# Fitting a helical minibinder to a Pseudomonas protein surface

The surface covered by this binder was a stretch of short strands and adjoining loops, with aromatic and aliphatic side chains lying among polar and charged ones. It belonged to a haemolysin-type calcium binding-related domain-containing protein from Pseudomonas.

The target sequence, which may be a single domain of that protein: MNVPDDRSFGTVLAGQAGDQNILGSSDADLIDGGAGNDTLRGGKGNDYLIGGDGNDTYRFAAGDGQDVINNLSNKPADNDVLSIEGITRENLWLSRQGNNLVIDVLGSADAITVQDWYAGAAQKLDAVQASSSTLYANQLENLVNAMAAFGAPQGGEMNLTQAQRDQLNQIIAVNWQ

The starting design, a 72-residue minibinder: DLGKEIAKIDREIIKLIIELFGLKGTDKEVKKFFREALDLAMSSDLSEESLEKYEKLYRETKKYYEKKKKEQ

Folding the sequences together gives this model.
Amino acid sequence: MNVPDDRSFGTVLAGQAGDQNILGSSDADLIDGGAGNDTLRGGKGNDYLIGGDGNDTYRFAAGDGQDVINNLSNKPADNDVLSIEGITRENLWLSRQGNNLVIDVLGSADAITVQDWYAGAAQKLDAVQASSSTLYANQLENLVNAMAAFGAPQGGEMNLTQAQRDQLNQIIAVNWQ
Amino acid sequence: DLGKEIAKIDREIIKLIIELFGLKGTDKEVKKFFREALDLAMSSDLSEESLEKYEKLYRETKKYYEKKKKEQ
């Protein structure tokens, strides 16, 4: 049983209507974009990000920690995107954990959890962007399935043979556009 | 389905946390509820034990919300 640590959480940010660019603090933040086409970046710290209605972009970069995205959309036509900056697609490990999609960054403790991805279509992002390329949701599952065959990262590392790395990189190249 | 029940309760907890943010005198308690909600979400645990933790957190957050709403 752990004693709660009161120092670790920064802010709860609720956006206004309209298109917004919201940057969190270096502490854990809860950010709700609300309506509109919003861009959310939690910053450092473990953040909880809600785009809300509209076409939202979640930005993530090295050092941003372990973030949770709750992408429940009330409108099926919304185009919601996770944009990963400064981390190559070959260093992203995608797995299903419970009903969540988890994207681990190899070589670090950084991760993005897309909450309830597998609980229904309304929970999925439309795309993930990295390395100037795009992984659409329907092709993302090919990578989750392929990576499941190799096990899970331990301490941010995967111990793959050269043949396994070559096979995985080919699958990455085919599915990212 | 435990995953759907957890997802539903998680959304209600987050809604309450956001509403608490709008009430006077709640910042410290809002941070505490948020910390617990974030930890549960990061665990990705779909067990019945996890559902019970979500249900408990919801009840505690709701009770606090109703108390503070009356004080406004």

All structures and binding outcomes here were computed, and none was measured. Each step made a substitution in the baseline, meaning the best design so far, and was judged against it.

## The faces of helices 1 and 2

The first step was F34H in binder helix 2, and its predicted effect on affinity was detrimental. F34 had rested against target F9, A28, D29, L30 and Y48, whereas the histidine variant could not be placed reliably on the target. A smaller, more polar ring probably suited this largely hydrophobic patch less well.

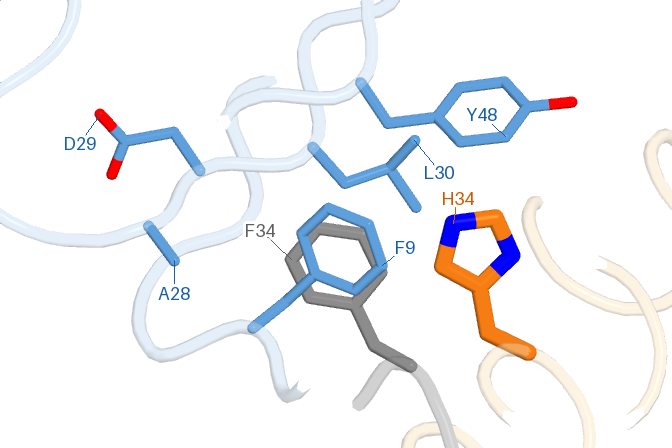
F34H beside target F9, A28, D29, L30 and Y48, with the old side chain in gray, the new one in orange and target residues in blue. The close-ups each come from a single predicted structure, whose polar contacts are dashed; some don't hold up in repeat predictions, and the text doesn't count them.

With A7W in helix 1, the binder was expected to underperform the baseline by a wide margin. A7 had only grazed target D116, and no dependable binding arrangement emerged with tryptophan. There may have been too little room for so large a ring.

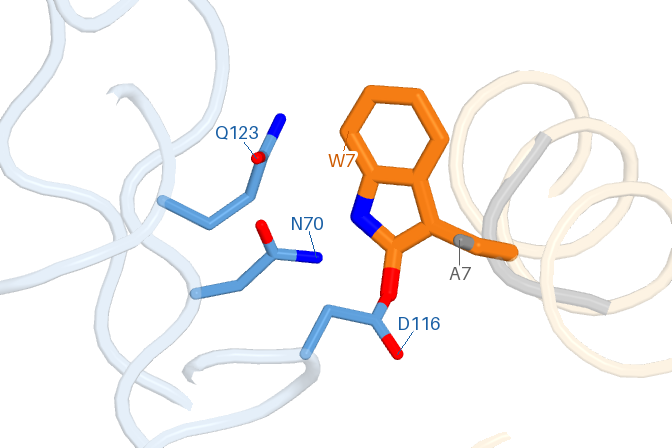
A7W with target N70, D116 and Q123.

After K31F in helix 2, the binder was predicted to bind more loosely. K31 had lain against target F9 and hydrogen-bonded to the backbone of F9 and G10. The variant's position on the target was uncertain, but a phenylalanine side chain cannot donate those bonds, which could account for the loss.

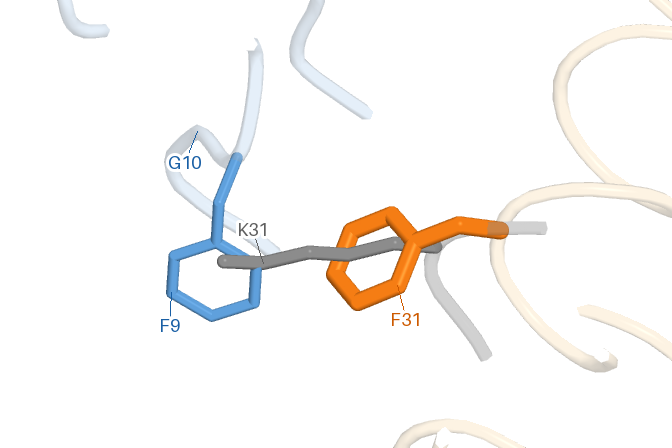
K31F with target F9 and G10.

The next step, A7I, had a strongly detrimental effect on computed affinity. Alanine's light touch on target D116 again gave way to a complex that could not be modelled with confidence. Even isoleucine seemed too bulky here, and the starting design remained the baseline.

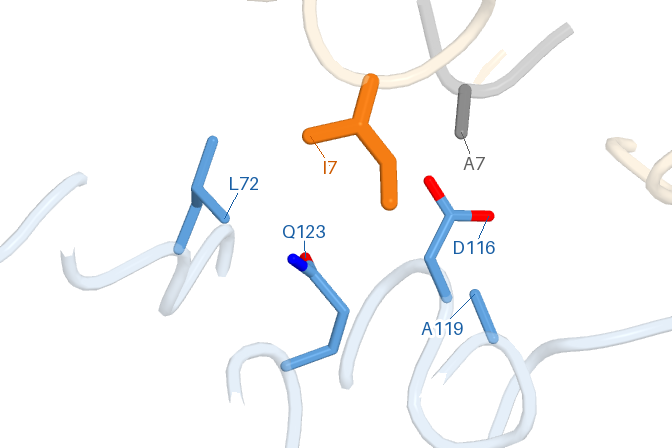
A7I with target L72, D116, A119 and Q123.

As long as it carried R35F in helix 2, the binder was expected to outbind the baseline. R35 had contacted target D5 and F9, while the new ring settled against R7, F9 and A28. Nearby, binder D39 gained a salt bridge to target R7, and binder F34 lost contact with target D29. Phenylalanine plausibly offered better nonpolar packing, and removing a positive charge may have let the target's arginine approach. R35F was carried forward.

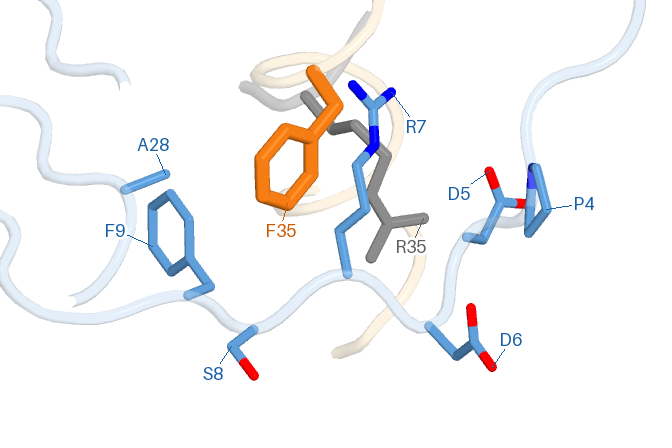
R35F with target D5, R7, S8, F9 and A28.

After I14R in helix 1, modelled binding was weaker. I14 had leaned on target Y48. Arginine kept that contact, added a hydrogen bond to the tyrosine and reached target I50, so the contacts alone did not explain the result. One possibility was the cost of partly burying a charge among hydrophobic side chains.

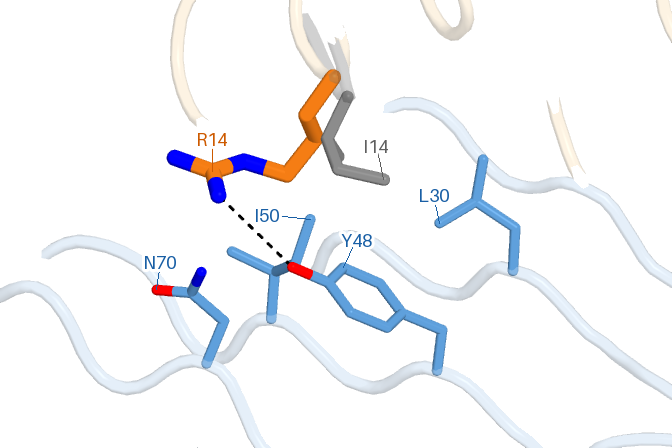
I14R with target L30, Y48, I50 and N70.

## Helix 3 and the loop leading to it

The predicted effect of Y54H, in helix 3, was strongly beneficial. Y54 had merely brushed target Q115, and histidine made no lasting contact with the target. Elsewhere, binder F34 regained target D29, and a hydrogen bond to target N100 passed from binder S44 to the backbone of S43. The benefit may have come indirectly, through a shift in the binder's helices and loop, though these small changes hardly explained its size. Y54H joined R35F in the baseline.

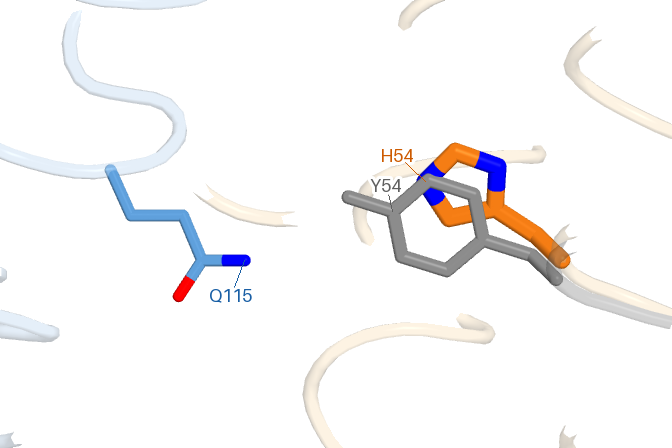
Y54H with target Q115.

With the loop substitution S44G, the binder was expected to fall short of the baseline. Serine had rested on target Q97, whereas glycine formed a backbone-to-backbone hydrogen bond with target N99. Binder S43 lost its bond to target N100, and binder I14 lost touch with target L30. Glycine's flexibility may have unsettled a useful loop conformation.

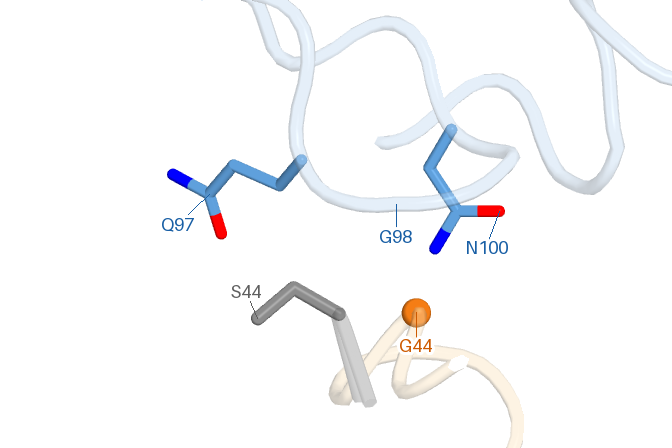
S44G with target Q97, G98 and N100.

## Around the edge of the interface

After I18L in helix 1, the binder was predicted to bind about as before. Leucine kept isoleucine's contact with target D32 and added L30, while binder F34 lost target A28 and D29. The gain and losses from this conservative exchange apparently cancelled, and the baseline kept I18.

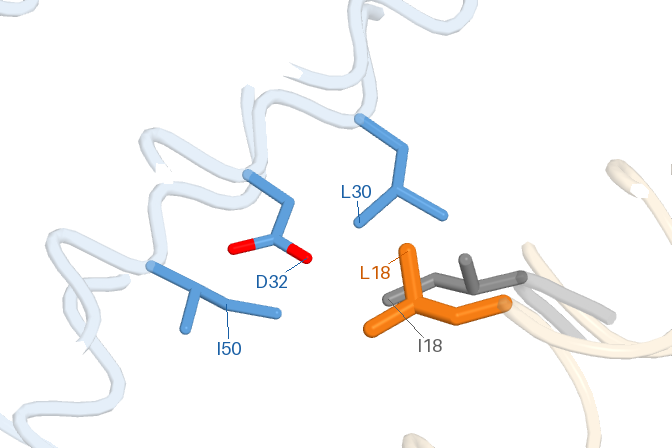
I18L with target L30, D32 and I50.

F35R restored the original arginine, and its effect on computed affinity was strongly detrimental. F35 had been lying against target R7, S8, F9 and A28, but arginine found no stable partner on the target. Helix 1 also suffered: binder D10 stopped packing against target Q115, and binder I14 lost target L30 and I50. This reversal suggested that the phenylalanine still mattered with H54 present.

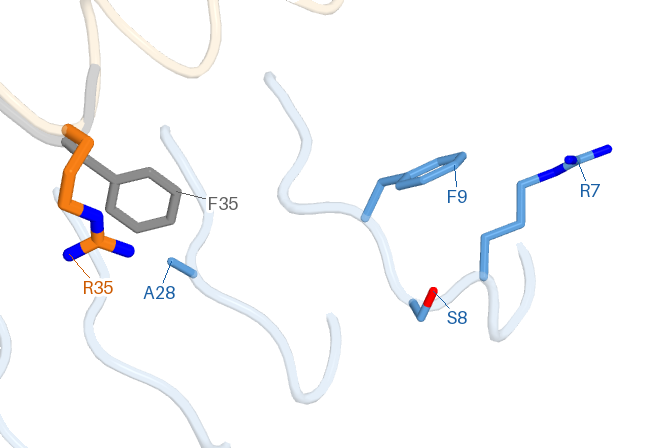
F35R with target R7, S8, F9 and A28.

With A7P included, the binder was expected to underperform the baseline. Proline, like alanine, touched target D116. Binder I17 gained target L30 and binder S44 hydrogen-bonded to the backbone of target Q97, but binder D10 and A41 both lost their packing against target Q115. Proline lacks a backbone amide hydrogen and may have distorted helix 1. Together with tryptophan and isoleucine, it pointed to a need for a residue both small and comfortable in a helix.

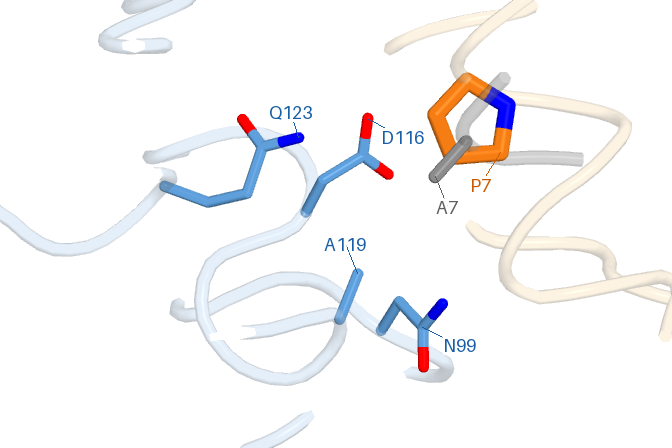
A7P with target N99, D116, A119 and Q123.

After K4E, near the start of helix 1, predicted binding was looser. Lysine had made only glancing contact with target A119, and glutamate held none, so the contacts offered little explanation. Reversing the charge may have been unfavorable against a target rich in aspartate.

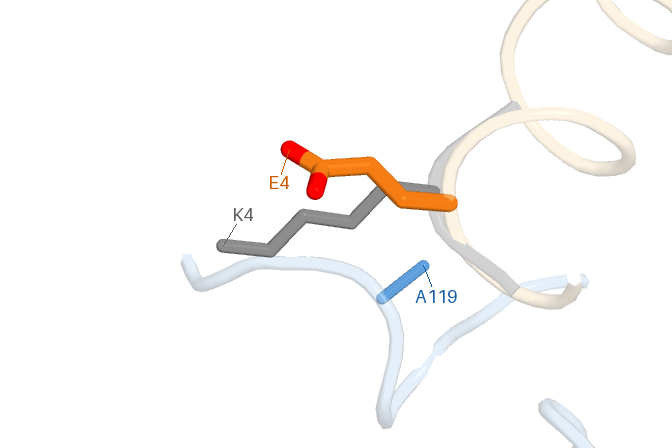
K4E with target A119.

## The patch around target L30 and Y48

F34H was tried again, now alongside F35 and H54, and its predicted effect was strongly detrimental. Histidine retained target F9, L30 and Y48 but gave up A28 and D29. Binder I14 also lost target L30, and binder A41 lost target V68. The polar ring appeared to weaken packing beyond its own site.

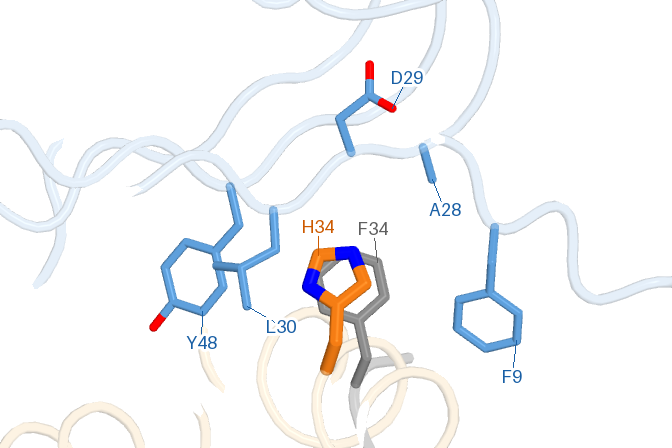
F34H with target F9, A28, D29, L30 and Y48.

Carrying I14M, the binder was expected to fall far behind the baseline. Isoleucine had spanned target L30, Y48 and I50. Methionine missed I50, and binder A41 parted from target V68. Since both methionine and arginine are long and flexible, their results suggested that isoleucine's compact, branched shape mattered as well as its hydrophobicity.

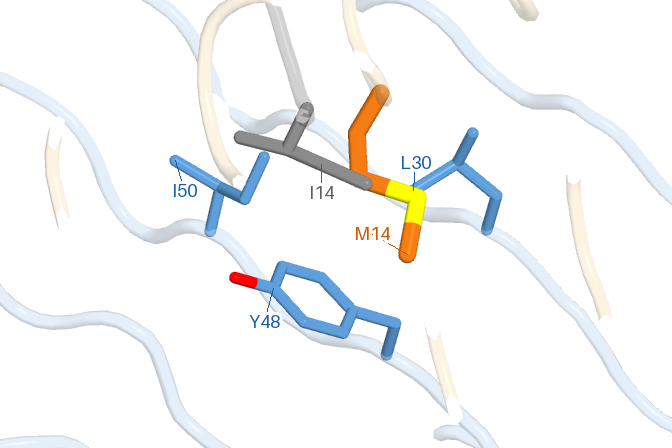
I14M with target L30, Y48 and I50.

After F34L, the binder was predicted to bind much more loosely. Leucine preserved the contacts with target A28, D29, L30 and Y48 but did not reach F9. Binder F35 lost target F9 too, although binder I17 gained target L30. With histidine also disfavored, position 34 seemed to need a side chain that was both aromatic and nonpolar.

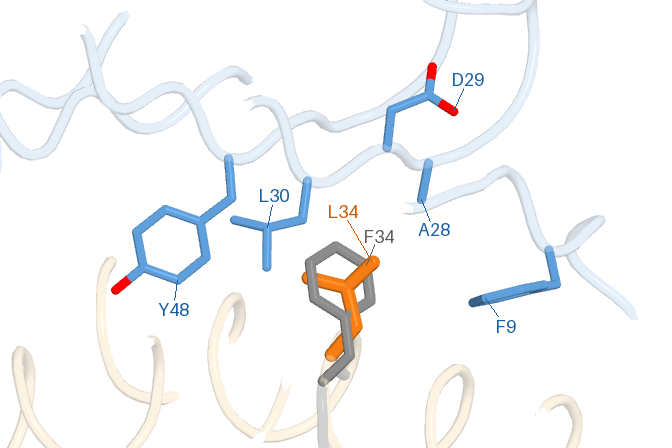
F34L with target F9, A28, D29, L30 and Y48.

## The interface as a whole

The best design overall was R35F+Y54H, which was predicted to bind far better than the starting design.

Its sequence: DLGKEIAKIDREIIKLIIELFGLKGTDKEVKKFFFEALDLAMSSDLSEESLEKHEKLYRETKKYYEKKKKEQ

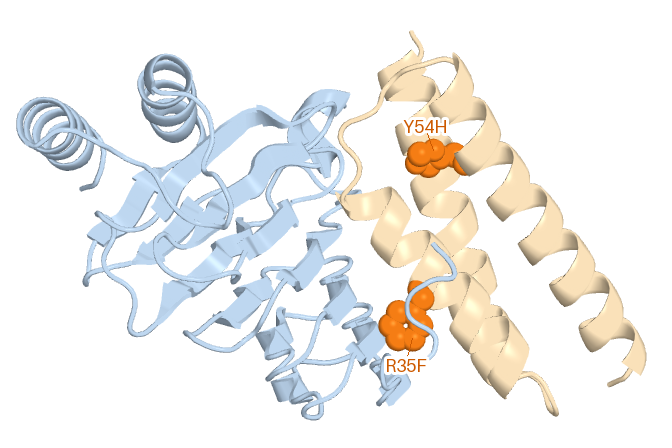
The whole final complex, with the target in pale blue, the binder in pale orange and the side chains of R35F+Y54H as orange spheres.

The predictions favored a hydrophobic center with closely matched shapes: binder F34 over target F9, L30 and Y48, binder F35 against target R7, S8, F9 and A28, and binder I14 across target L30, Y48 and I50. Binder F21, L38, A41 and M42 extended this packing but were never varied. Binder position 18 accepted either isoleucine or leucine.

Around that center, the models preferred a binder with a small alanine at position 7, lysines at 4 and 31, serine at 44, and histidine rather than tyrosine at 54, just off the contact surface. Polar links included binder D39 to target R7, binder D10 to target Q115, and the binder's S43 backbone to target N100.

The changes to avoid in the binder, as far as the predictions went, were bulk or proline at position 7, arginine at 14 or 35, methionine at 14, histidine or leucine at 34, phenylalanine at 31, glutamate at 4 and glycine at 44.